Designing a nanobody against FliT

The target is the bacterial flagellar protein FliT: MDSTALLADDTFQQCDELLEQMNAMLRSARLGDWPAVLGGQASYIEKMQQLRMPRGGNAETRKALEQRLRTLTTLESELTVQLKARQSQLQEVLGDVGTRRKLARSYGQGNYGQGSYGQNS

The starting nanobody, numbered sequentially rather than by an antibody scheme, is: QVQLQESGGGLVQPGGSLRLSCAASGFTFDWLRMSWVRQAPGKGLEVVSDISDGLDEIYYADSVRGRFTISRDNAKNTLYLQMNSLKPEDTAVYYCAKPLGLTLGLLDFYRGPGTQVTVSS

Structure prediction before any mutation:
Amino acid sequence: MDSTALLADDTFQQCDELLEQMNAMLRSARLGDWPAVLGGQASYIEKMQQLRMPRGGNAETRKALEQRLRTLTTLESELTVQLKARQSQLQEVLGDVGTRRKLARSYGQGNYGQGSYGQNS
Amino acid sequence: QVQLQESGGGLVQPGGSLRLSCAASGFTFDWLRMSWVRQAPGKGLEVVSDISDGLDEIYYADSVRGRFTISRDNAKNTLYLQMNSLKPEDTAVYYCAKPLGLTLGLLDFYRGPGTQVTVSS
């Protein structure tokens, strides 16, 4: 059994764990559970740094992995929407205090304004 | 471990052009999302453009669409931003960025020290 086949299986398992973690973060954000969101962030970053992409996989494996990454990207965008909505509520109540600043530093540093995607393929 | 180094900024007149470069190391460059973000004086970070070969997508903010072009050279691990028809409102420090997750909008990101672009008569 070659190492490439083993790495591909590990990669899909890693993606499923990332998906599970992101969904847990989304549930926590909807409930306003800031400690759980921050704890989930640390876990998500750790798992993302351990993600290993198989080299030399066939086109079907790469497409399946792309779909997993696209789903993750969609969930990340949804969490961003929830956090930005929450930050506005917290800013109204708390002003510029530590929790809002910490979350803005962690989840809102990059700001996609008015813009759009196009494909170049 | 991740290292990003921007270059190519400078002082130009309105209508001028600059080409920014970002040397990248410490990660697998050729499939990951890479972004250009900027910060004008007294303003927050704005995502100018990004590119994801894994999702075959390119993003431009409306303020730069048609004037700026993002590209990457995977053989050189280098990200580029060609900036044409520069305006005074493009004055900012420009950063090359790699998200900790899959997007800049959710999590913190790696960036270099930045390169100053000043558009002034």

All structures and binding outcomes here come from computation, and none has been measured.

Q: With the starting nanobody as the template, what does Y59D in CDR2 do?

A: Predicted affinity stays about level, so the template stands. The tyrosine lies against FliT's Y112, G115, S116 and Y117, whereas aspartate finds no lasting partner. The pose shifts and the binder's V47 leaves target G110 and N111. The contacts do not explain why this costs so little.

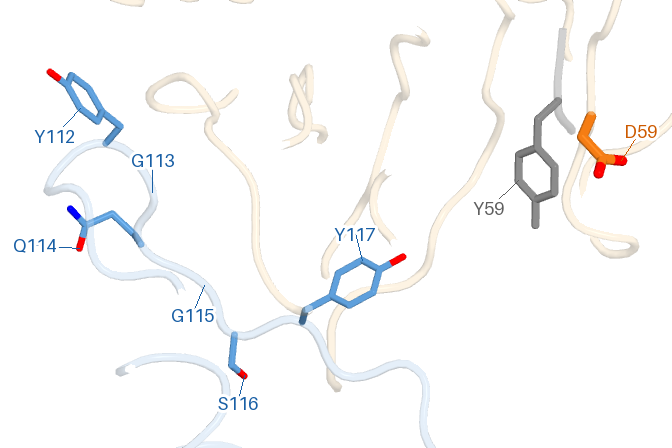
Y59D beside FliT residues Y112 through Y117, with the old side chain gray, the new one orange and target residues blue. Only one of the repeated predictions is pictured each time, with dashes for its possible hydrogen bonds; a bond that most other predictions lack is treated as absent in the text.

Q: How does Y110L, in CDR3, fare?

A: It is predicted to be tolerated, but is not kept. The tyrosine only grazes target Q49 and leucine makes no stable contact, so there is probably little to lose.

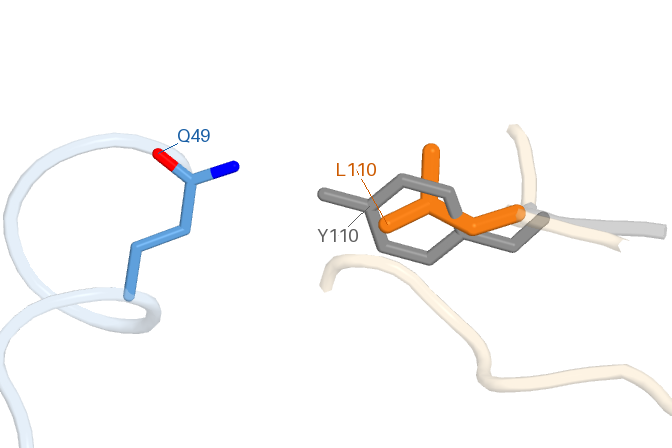
Y110L near target Q49.

Q: What happens with I58L/G101H/L106R, spanning CDR2 and CDR3?

A: This mutant is a poorer predicted binder and is set aside. It has no reliable modelled pose, so the clues come from the template. There, I58 pairs its backbone with target G118, G101 brushes target Y44, M48 and E76, and L106 rests on target M22, E76 and L79. Histidine may be too bulky, or arginine's charge may suit the methionine and leucine badly, but no substitution can be blamed individually.

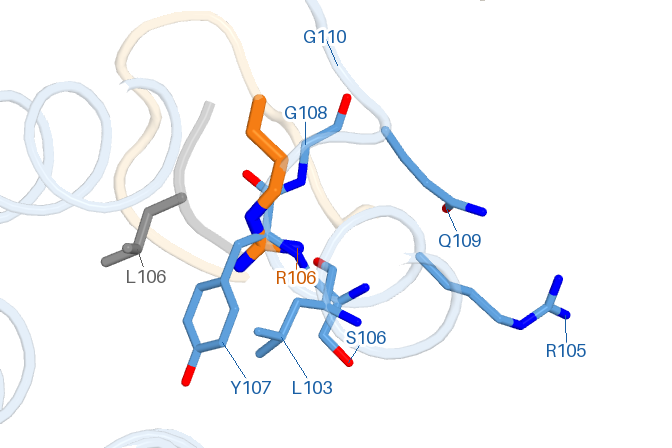
L106R laid onto the template's pose, with target L103 and R105 through G110.

Q: What about giving CDR3 an extra side chain with G105Q?

A: The predicted effect is neutral, and glycine stays. Glutamine reaches FliT's Y112, but the backbone hydrogen bonds from binder positions 105 and 106 to target T80 disappear. Gain and loss may cancel.

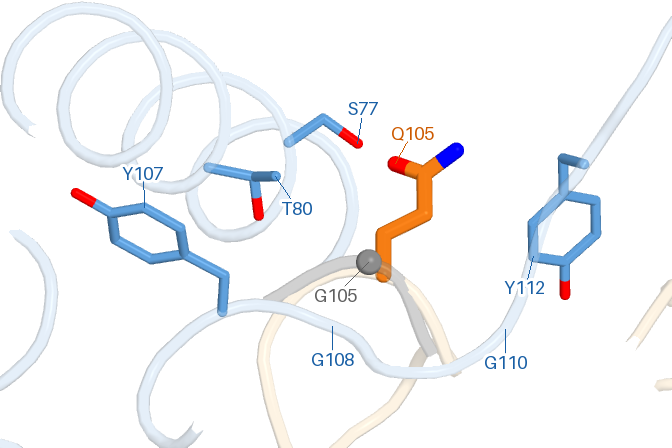
G105Q with target residues including S77, T80 and Y112.

Q: What does an aromatic ring do next door, in L106F?

A: Predicted affinity rises sharply, and this mutant becomes the template. Phenylalanine keeps leucine's contacts with target M22, E76 and L79 and adds target Y44 and Y107. The broader ring probably fills this largely hydrophobic site among the helices more completely, outweighing the loss of backbone hydrogen bonds to target T80.

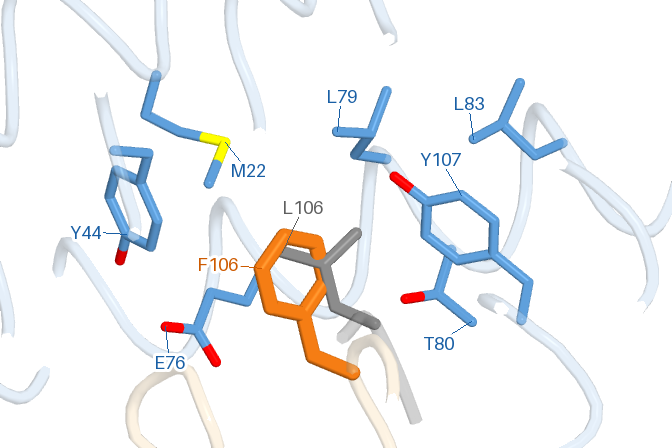
L106F among target M22, Y44, E76, L79 and Y107.

Q: How does I58V/Y59I/F106N, touching CDR2 and CDR3, compare?

A: It is predicted to be severely damaging and is dropped. No dependable pose emerges. Small, polar asparagine is a plausible culprit, since it replaces the ring lodged against FliT's M22, Y44 and L79. However, the other substitutions alter residues lying along the target's strand from G115 to G118, and they may contribute.

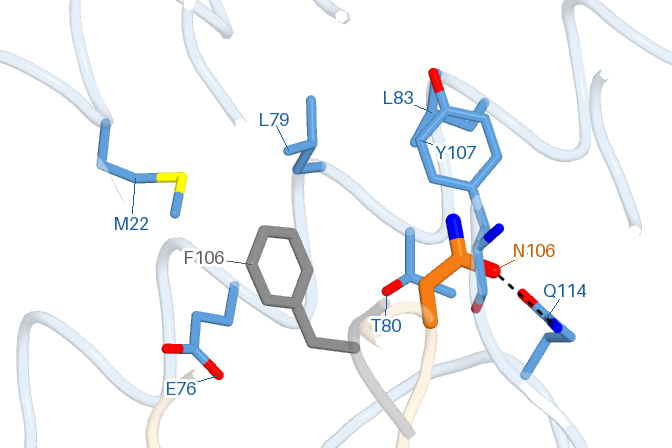
F106N with target residues including M22, E76, L79 and Y107.

Q: Does shortening a CDR2 acid, E57D, matter?

A: Predicted affinity hardly moves, and E57 remains. Both acids form a salt bridge with target R70 and lean on target Y117, so either length appears to serve.

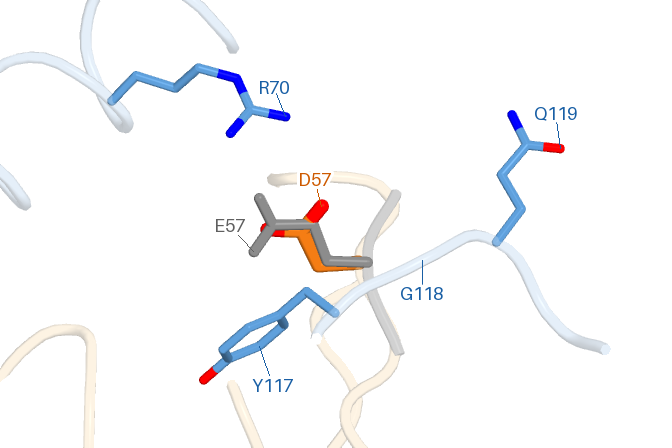
E57D beside target R70 and Y117.

Q: What does Y110L do now that CDR3 carries F106?

A: The predicted effect is again negligible, leaving the template as it is. Here the tyrosine hydrogen-bonds to FliT's Q49, and leucine gives that up. Such a bond may be worth little when water can take its place.

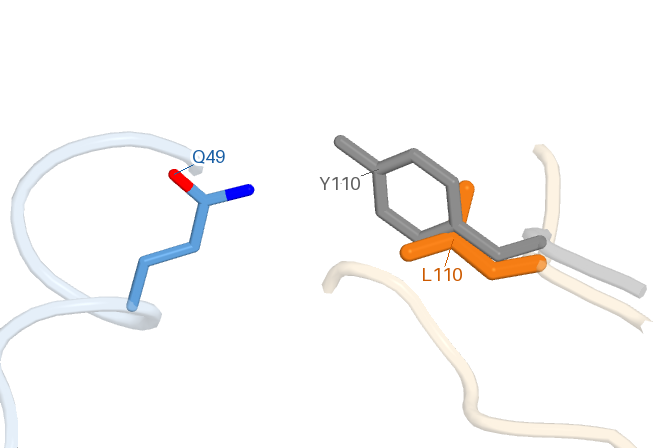
Y110L and the target's Q49.

Q: What follows from putting a charge into CDR2 with L55E?

A: The mutant is neither a better nor a poorer predicted binder, so L55 is retained. Leucine contacts target L69 and R70, with a backbone hydrogen bond to the arginine. Glutamate merely skims target N120 and forms no salt bridge with R70. The leucine's contacts seem dispensable.

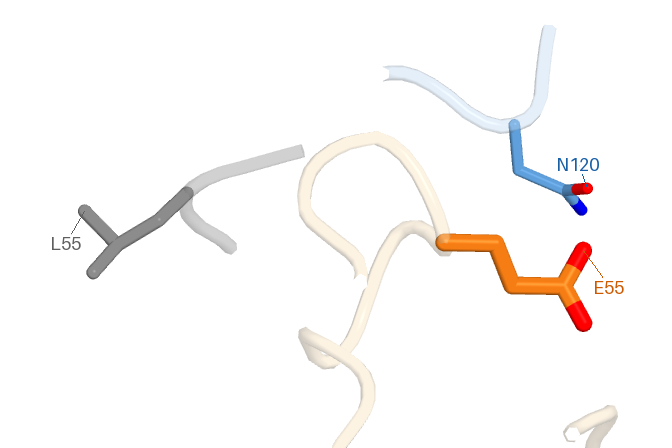
L55E near target N120, with the old binder laid onto the new pose.

Q: And if a CDR3 side chain is removed, as in L107G?

A: The predicted effect is positive, and G107 joins the template. Leucine sits against target Q41, I45 and Y107 and pairs its backbone with target S106, while glycine makes only glancing contact. The binder's F106, however, now reaches target Q41. Less bulk or a freer backbone may let that ring settle better.

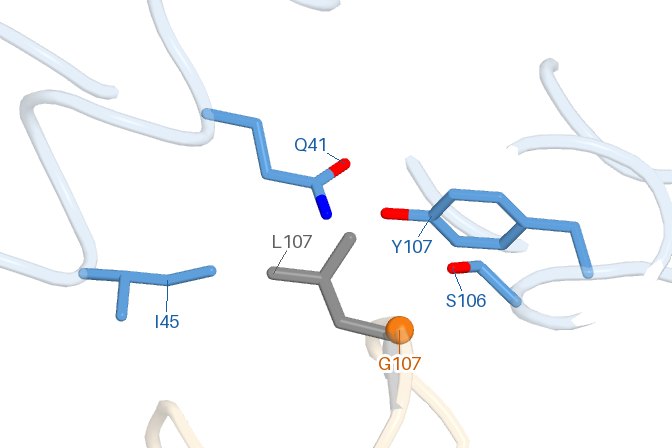
L107G with target Q41, I45, S106 and Y107.

Q: How does adding a branched side chain to CDR2, G54I, turn out?

A: It is predicted to be tolerated without benefit and is not adopted. Glycine scarcely meets FliT's E66, while isoleucine rests on its L65 and L69. Added hydrophobic contact does not automatically raise predicted affinity.

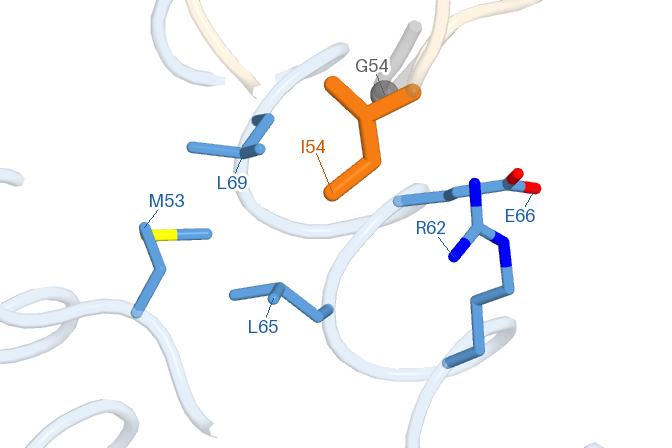
G54I beside target L65, E66 and L69.

Q: What comes of taking an acid out of CDR3 with D108G?

A: This mutant is a better predicted binder and takes over as the template. Neither residue engages much: aspartate brushes target R105 and S106, and glycine brushes target Q109. Elsewhere, the binder's F106 gains target M25 and its E57 regains target Y117. The benefit may therefore be indirect, with consecutive glycines letting the loop adjust.

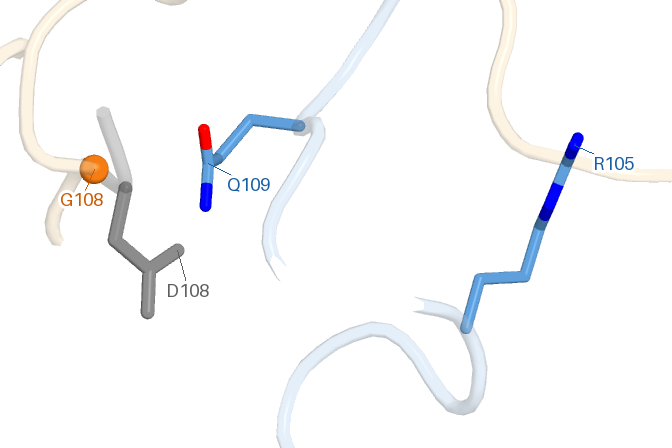
D108G near target R105 and Q109.

Q: What is the result of T28D/R33P/G54F, across CDR1 and CDR2?

A: The combination is predicted to be advantageous, and all three enter the template. Where T28 rests against target M53, D28 hydrogen-bonds to that residue's backbone. P33 gives up the arginine's hydrogen bond to target Y117. F54 covers target E66 and L69, which glycine hardly reaches, while the binder's L55 and E57 lose their polar links to target R70. The new bond and packing may outweigh these losses, but no single substitution can take the credit, especially as added bulk alone is neutral in G54I.

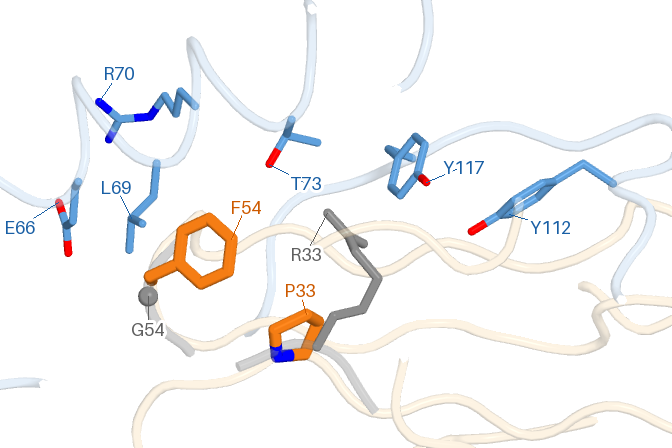
G54F and R33P with target residues including E66, L69, R70 and Y117.

Q: What does proline do in CDR2, as I58P?

A: Predicted affinity is essentially unchanged, and I58 stays. Isoleucine touches target N120 and shares a backbone hydrogen bond with target G118. Proline, which lacks an amide hydrogen, holds neither contact. The pose moves and the binder's V47 parts from target G110 and N111, so the contacts leave the neutral result unexplained.

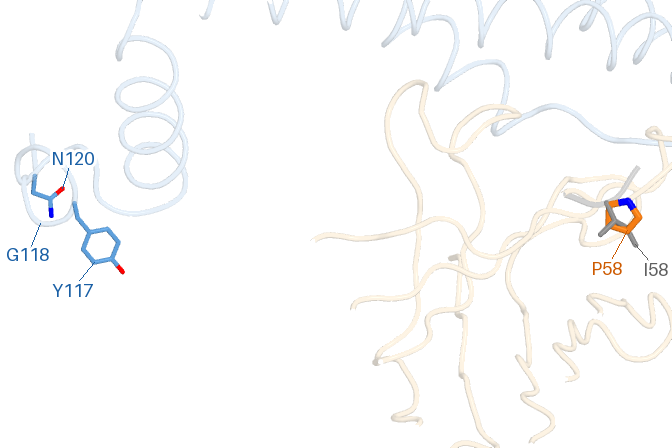
I58P beside target Y117, G118 and N120.

Q: How does CDR3 respond to a polar residue of similar size, L102N?

A: Predicted affinity falls steeply, and the substitution is rejected. Leucine nestles among FliT's M48, L69 and L72. Asparagine keeps M48 and the backbone bond to target E76, touches target T73 and adds a further hydrogen bond to E76, but loses both target leucines. The extra bond apparently cannot repay the lost hydrophobic packing and the cost of stripping water from an amide.

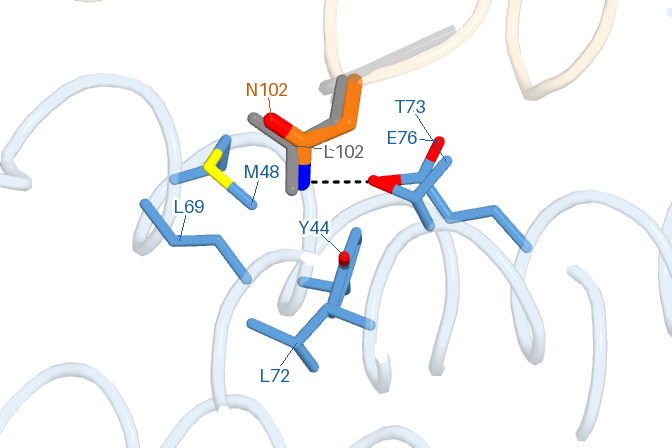
L102N among target M48, L69, L72, T73 and E76.

The best design overall carries T28D/R33P/G54F/L106F/L107G/D108G and is a far better predicted binder than the start, with a confidently modelled interface: QVQLQESGGGLVQPGGSLRLSCAASGFDFDWLPMSWVRQAPGKGLEVVSDISDFLDEIYYADSVRGRFTISRDNAKNTLYLQMNSLKPEDTAVYYCAKPLGLTLGFGGFYRGPGTQVTVSS

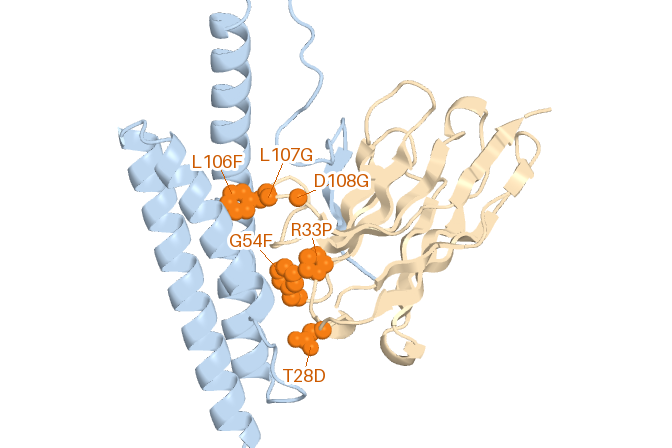
The final complex, with FliT pale blue, the nanobody pale orange and side chains that differ from the start as orange spheres.

The predictions favor a binder that sets two hydrophobic CDR3 side chains against FliT's helices: leucine at 102, facing target M48, L69 and L72, and phenylalanine at 106, facing target M22, M25, Y44 and L79. Between them, the binder's T103 and G105 hydrogen-bond to target E76 and T80. Glycines are preferred at binder positions 107 and 108, perhaps because they help seat the ring, and D28, P33 and F54 are favored as a set.

The binder's framework and CDR2 also run along FliT's segment from G110 to N120, partly through backbone pairing, yet single substitutions at binder positions 55, 57, 58 and 59 leave predicted affinity about the same. What the predictions chiefly discourage is a polar replacement for L102 and, on the less certain evidence of combined substitutions, a polar or charged residue at 106.